The surface this binder covers is mostly loop, with a short helical stretch at one side and two strand residues contributing at the edges. Part of it is oily, part is positively charged, and much of the rest is exposed backbone. It belongs to an NlpC/P60 domain-containing protein from Priestia koreensis, a member of a family best known for enzymes that cut bacterial cell-wall peptides. The binder is a nanobody. Everything below, the structures and the verdicts on binding alike, is computed from predicted complexes; nothing has been measured.

Target sequence: MSTETLKNLGSPVPVSDMQPGDLVFFDTYKKDGHVGIYAGNGKFLECQGKTGVYIADMSKGYFQRKFNGRVRRI

Starting nanobody: QVQLVESGGGLVRPGGSLRLSCAASGSDLSDALFGWYRQAPGKQRELVARIKGGIPLEYADSVKGRFTISRDNAKNAVYLQMNSLKPEDTAVYYCNAFLFTAGLPSYWGQGTQVTVSS

Numbering simply runs along each chain as shown. In the starting model, the nanobody's CDR3 puts Phe98, Phe100 and Leu104 on the target's oily parts, around Val15, Met18, Tyr38 and Phe67. CDR2 handles the polar side: Arg50 and Lys52 hydrogen-bond to target backbone, and Glu58 forms a salt bridge with the target's Arg70. Each mutant below is compared with the running best, which at first is this starting design.

The first mutant carries two swaps, arginine in place of Lys52 in CDR2 and leucine in place of Phe100 in CDR3. Computed binding goes up, and both swaps are carried forward. Lys52 reached the backbone of the target's Gln64, Arg65 and Phe67; Arg52 still bonds to the backbone at Gln64 and Phe67, and now lies against Arg65. Leu100 gives up Phe100's contact with Ser59 but adds a hydrogen bond from its own backbone to Gln64. The binder's Asp31 also gains a hydrogen bond to Gln64, while Phe98 loses touch with Met18. Arginine's larger polar head may help, but the two swaps can't be scored separately.

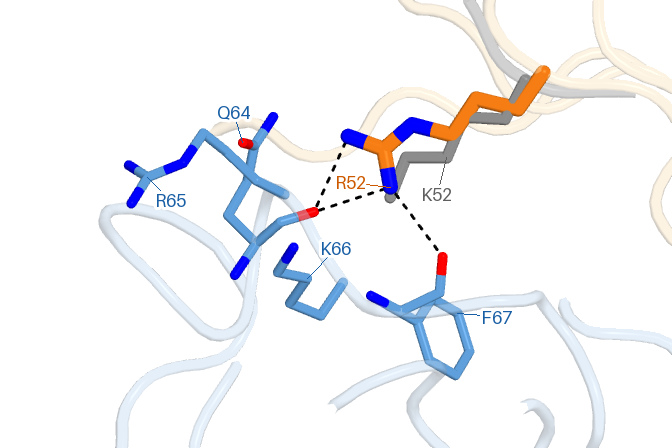
Arginine in place of Lys52, with the old side chain in gray, the new one in orange, and the target's Gln64, Arg65, Lys66 and Phe67 in blue. In every panel, a dashed line is a polar contact in that particular model; a bond that most other predictions lack is treated as absent in the text.

Next comes phenylalanine in place of Leu33, in CDR1. Computed binding goes down sharply, so Leu33 stays. In the running best it sits against the target's Phe67 and Asn68. With Phe33 the model gives no placement worth trusting, so there are no new contacts to read. A plausible inference is that the ring is too bulky for a space that leucine fills.

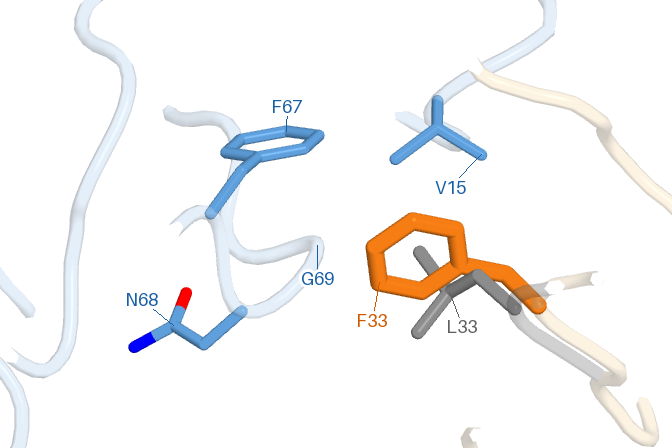
Phenylalanine in place of Leu33, shown with the target's Val15, Phe67, Asn68 and Gly69.

Another CDR1 mutant has asparagine in place of Asp31. Computed binding goes down, and the aspartate is kept. Asp31 hydrogen-bonds to the target's Gln64, whereas Asn31 makes only marginal contact with it. The two side chains are nearly the same size, so the lost negative charge is the likeliest reason.

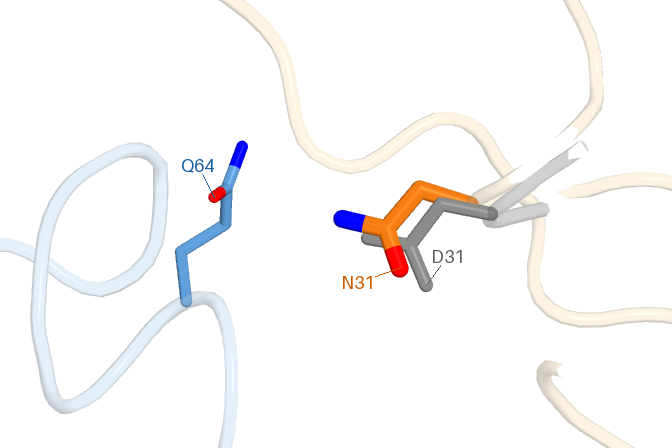
Asparagine in place of Asp31, shown with the target's Gln64.

The next mutant pairs leucine in place of Arg52 with leucine in place of Ala102 in CDR3. Computed binding drops steeply, and the running best is unchanged. Arg52 was holding the backbone of Gln64 and Phe67; Ala102 had only a glancing contact with Ser59. The pose is unreliable, so neither swap can be blamed on this evidence, though leucine certainly can't make arginine's side-chain hydrogen bonds.

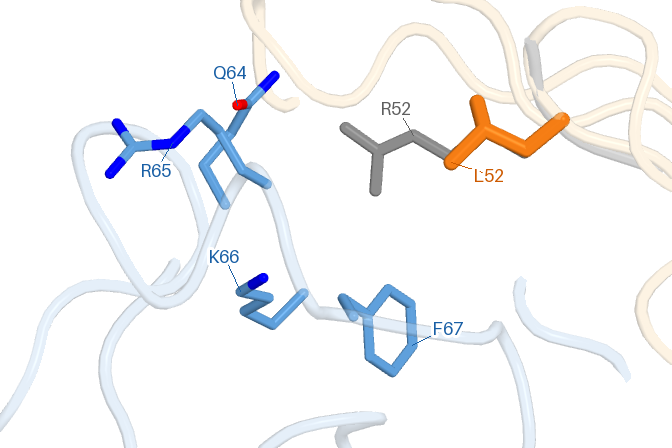
Leucine in place of Arg52, laid onto the earlier design's pose, with the target's Gln64, Arg65, Lys66 and Phe67.

Now both CDR2 arginines change at once: aspartate in place of Arg50 and aspartate in place of Arg52. Computed binding falls a long way, and both arginines remain. Arg50 bonds to the backbone of the target's Gly69, and Arg52 to that of Gln64 and Phe67. No dependable pose comes back for the double mutant. Short acidic side chains probably make poor stand-ins for long basic ones here, but the pair doesn't show which loss matters more.

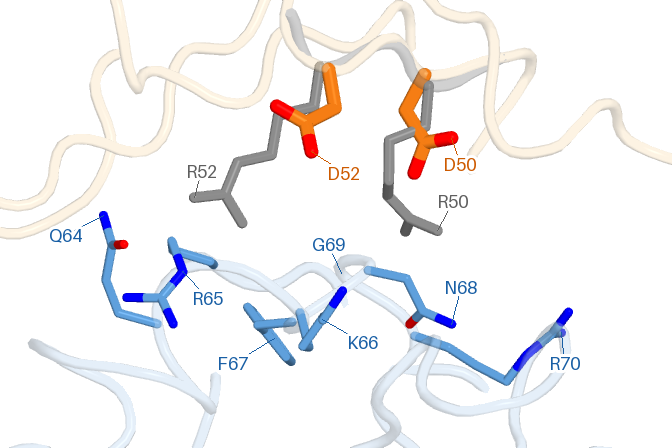
Aspartate in place of Arg50 and of Arg52, laid onto the earlier design's pose, with the target's Gln64, Arg65, Lys66, Phe67, Asn68, Gly69 and Arg70.

At the far end of CDR2, one mutant has aspartate in place of Leu57. Computed binding goes down sharply, and the swap is dropped. Leu57 rests on the target's Asn68 and hydrogen-bonds to Lys31 through its own backbone. The mutant's pose can't be trusted, so the fate of that bond is unknown. The likely problem is a charged side chain where a greasy one was making contact.

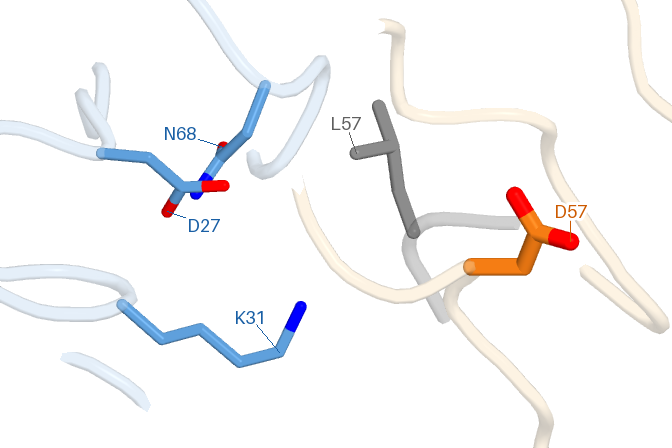
Aspartate in place of Leu57, laid onto the earlier design's pose, with the target's Asp27, Lys31 and Asn68.

Isoleucine in place of Leu33 and histidine in place of Arg50 arrive together. Computed binding goes down, though less than for the mutants with no reliable pose. Ile33 touches Val15 and Phe67 but not Asn68. His50 leaves Gly69 for Pro14 and Val15, giving up Arg50's backbone hydrogen bond. Nearby, Arg52 loses Arg65, Leu57 loses its bond to Lys31, and Glu58 loses its salt bridge with Arg70. Histidine's shorter reach could account for the loss at Gly69, but the overall drop belongs to the pair. The running best keeps Leu33 and Arg50.

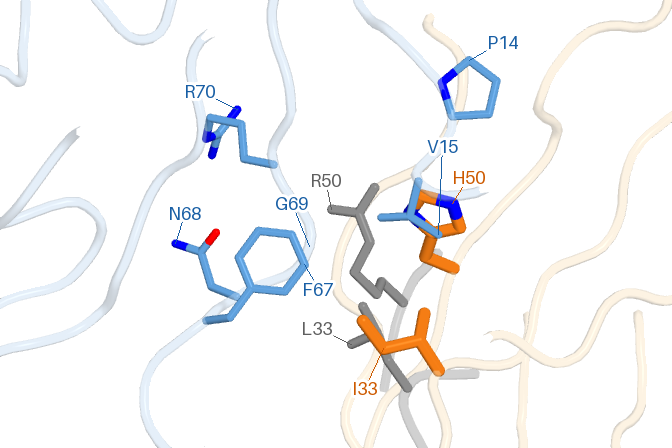
Isoleucine in place of Leu33 and histidine in place of Arg50, shown with the target's Pro14, Val15, Phe67, Asn68, Gly69 and Arg70.

Late in CDR3, a mutant has arginine in place of Ser106. Computed binding goes down by a large margin, so the serine stays. Ser106 is a small residue resting against the target's Ser16. Arg106 yields no credible pose; a long, charged side chain is probably too much for a spot where serine sits close.

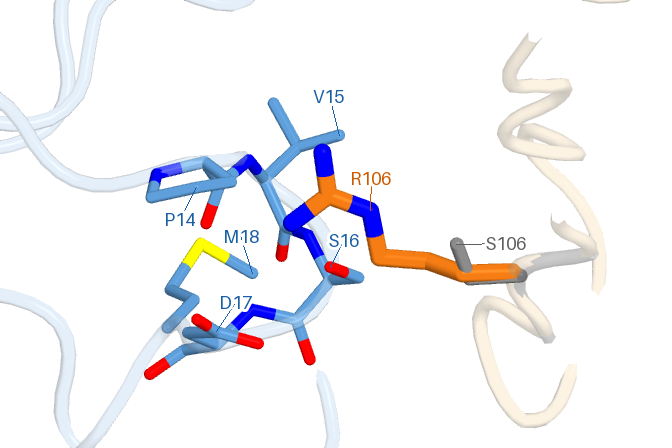
Arginine in place of Ser106, laid onto the earlier design's pose, with the target's Pro14, Val15, Ser16, Asp17 and Met18.

Phenylalanine in place of Leu33 returns, this time with leucine in place of Phe98 in CDR3. Again computed binding goes down sharply, and neither swap is kept. Phe98 lies on the target's Val15 and Phe67, with Leu33 also on Phe67. No trustworthy pose emerges. Since Phe33 does the same on its own, this mutant says little about Leu98.

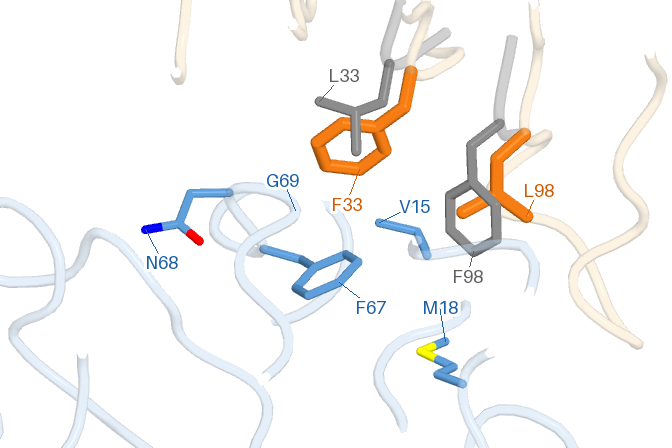
Phenylalanine in place of Leu33 and leucine in place of Phe98, shown with the target's Val15, Met18, Phe67, Asn68 and Gly69.

Arginine in place of Phe98 tests that CDR3 position alone. Computed binding plunges, and Phe98 remains. The aromatic ring had oily neighbors in Val15 and Phe67. The model can't place the mutant with confidence, which fits the idea that a charged side chain is unwelcome between such partners.

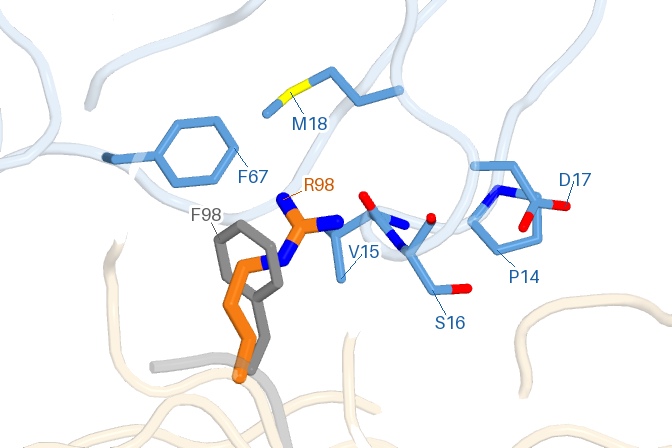
Arginine in place of Phe98, laid onto the earlier design's pose, with the target's Pro14, Val15, Ser16, Asp17, Met18 and Phe67.

Then come alanine in place of Glu58 in CDR2 and phenylalanine in place of Leu100 in CDR3. Computed binding is much lower, and the running best stands. Glu58 pairs with the target's Arg70, and alanine has no charge to do that. Leu100 touches Gln64 and Phe67. With no reliable pose, the swaps can't be separated, but the starting design did carry Phe100, so that residue is not ruled out by itself.

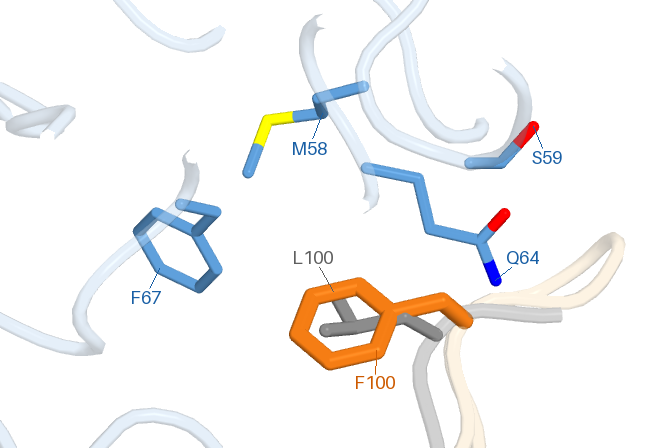
Phenylalanine in place of Leu100, shown with the target's Met58, Ser59, Gln64 and Phe67.

Back in CDR2, a mutant has asparagine in place of Arg52. Computed binding goes down, and arginine is retained. Asn52 still hydrogen-bonds to the backbone of Gln64 and Phe67, and even adds a bond to Gln64, but the contact with Arg65 is gone. The whole pose shifts: Leu33 leaves Asn68, Tyr37 leaves Pro14, and Asp31 now bonds to Gln64 through its backbone. Asparagine is polar enough but shorter, which may be why the binder has to move.

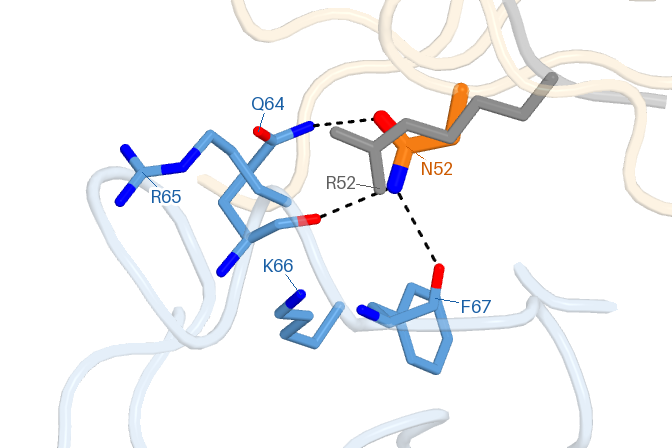
Asparagine in place of Arg52, shown with the target's Gln64, Arg65, Lys66 and Phe67.

Tyrosine in place of Arg50 is tried by itself. Computed binding goes down sharply, so Arg50 stays. Its side chain bonds to the backbone of Gly69 and lies against that residue. No firm pose is found for Tyr50; an aromatic ring is evidently a poor substitute for a long, flexible, charged chain here.

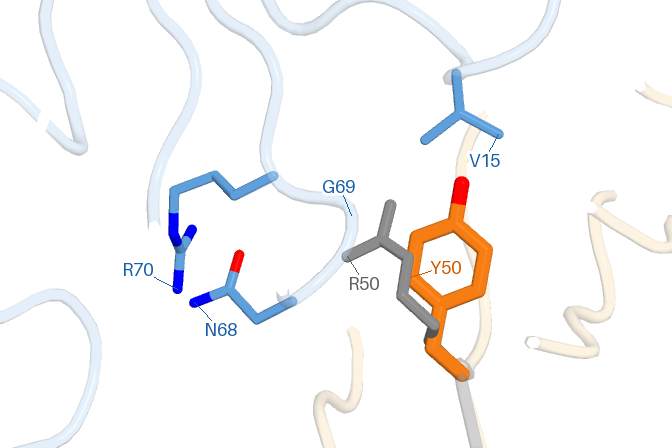
Tyrosine in place of Arg50, laid onto the earlier design's pose, with the target's Val15, Asn68, Gly69 and Arg70.

In CDR3, the next mutant has phenylalanine in place of Leu104. Computed binding goes up, and Phe104 joins the running best. Leu104 touched Tyr38, Gly42 and Ser59; Phe104 keeps all of these and adds Met18 and Met58. There are costs, as Asp31 loses its bond to Gln64, Leu33 leaves Asn68, and Phe98 trades Phe67 for Ser16. The larger aromatic surface, set against two methionines, probably outweighs them.

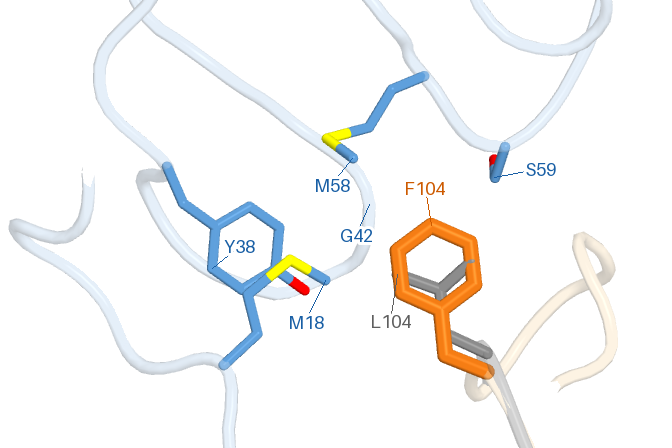
Phenylalanine in place of Leu104, shown with the target's Met18, Tyr38, Gly42, Met58 and Ser59.

Leucine in place of Arg52 now appears without a partner. Computed binding goes down heavily, and the arginine is kept. The pose is again unreliable, so this swap is damaging without any change at Ala102. Leucine offers bulk but no polar group for the backbone of Gln64 and Phe67.

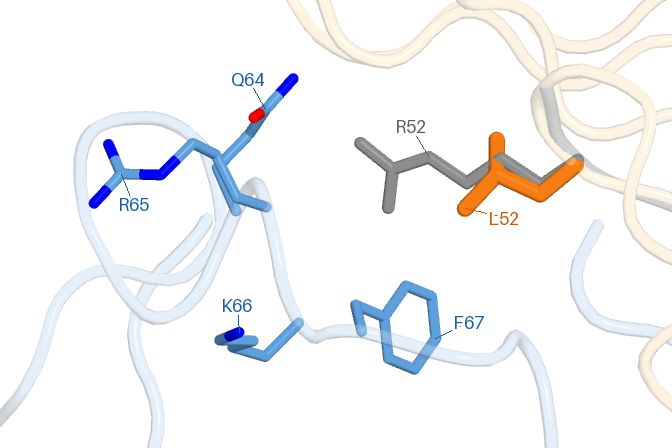
Leucine in place of Arg52, laid onto the earlier design's pose, with the target's Gln64, Arg65, Lys66 and Phe67.

Valine in place of Leu100 is a small trim in CDR3. Computed binding goes up, and Val100 is carried forward. Its own contacts are those of Leu100: the backbone bond to Gln64, and packing on Gln64 and Phe67. What changes is nearby, where Asp31 regains its hydrogen bond to Gln64 and Leu33 returns to Asn68. The smaller side chain may give these neighbors room to settle.

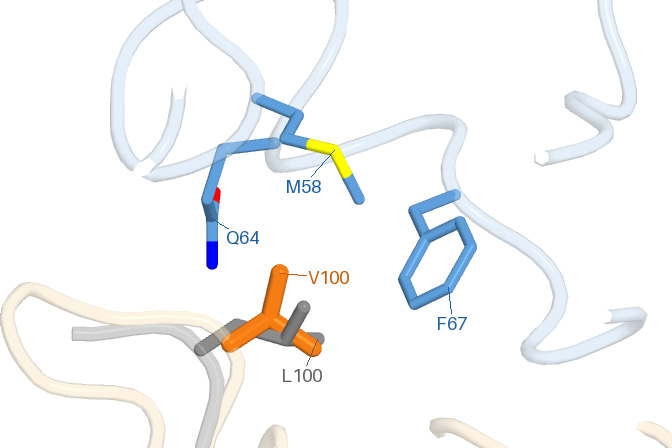
Valine in place of Leu100, shown with the target's Met58, Gln64 and Phe67.

Glycine in place of Asn96, at the start of CDR3, is the next mutant. Computed binding goes down sharply, and Asn96 stays. Its contacts hardly explain this, since it only grazes Val15 and Ser16. Glycine's extra flexibility may unsettle the loop, but with no dependable pose that remains a guess.

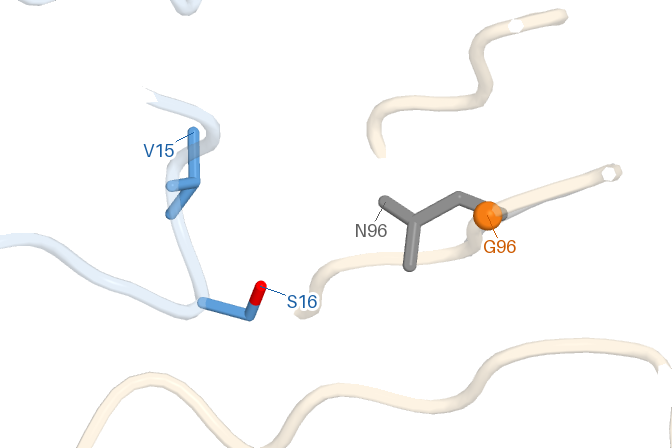
Glycine in place of Asn96, shown with the target's Val15 and Ser16.

The overall best is therefore the starting nanobody with Arg52, Val100 and Phe104, and its computed binding is far better than the starting design's.

Final design: QVQLVESGGGLVRPGGSLRLSCAASGSDLSDALFGWYRQAPGKQRELVARIRGGIPLEYADSVKGRFTISRDNAKNAVYLQMNSLKPEDTAVYYCNAFLVTAGFPSYWGQGTQVTVSS

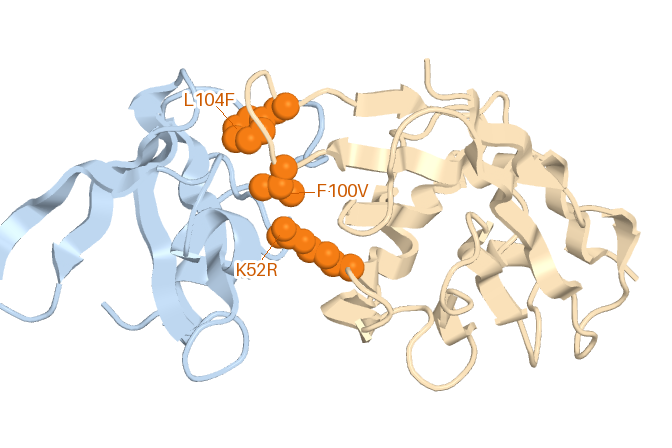
The whole final complex, with the target in pale blue, the binder in pale orange, and the side chains that differ from the start as orange spheres.

As far as the predictions go, this target wants a binder with two kinds of grip. CDR2 supplies the polar one. Position 50 favors arginine, which reaches the backbone of Gly69. Position 52 favors a long basic side chain for the backbone of Gln64 and Phe67; asparagine keeps those bonds but still scores lower, and leucine fails outright. Asp31 is preferred over asparagine beside Gln64. Glu58 looks useful opposite Arg70, although its only test came with a second swap.

CDR3 supplies the oily grip. Position 104 rewards a large aromatic among Met18, Tyr38 and Met58, and position 98 should not be charged. Position 100 favors a modest aliphatic, with valine ahead of leucine; phenylalanine there is less clear, because it was never tested alone. Position 33 suits leucine and not phenylalanine, with isoleucine unresolved. Position 57 wants to stay greasy rather than acidic.

The things to avoid are bulk at position 33, a long charged side chain at 106, and glycine at 96, even though that last residue barely meets the target. More oily surface helps at 104 but not at 33, so size has to be judged position by position.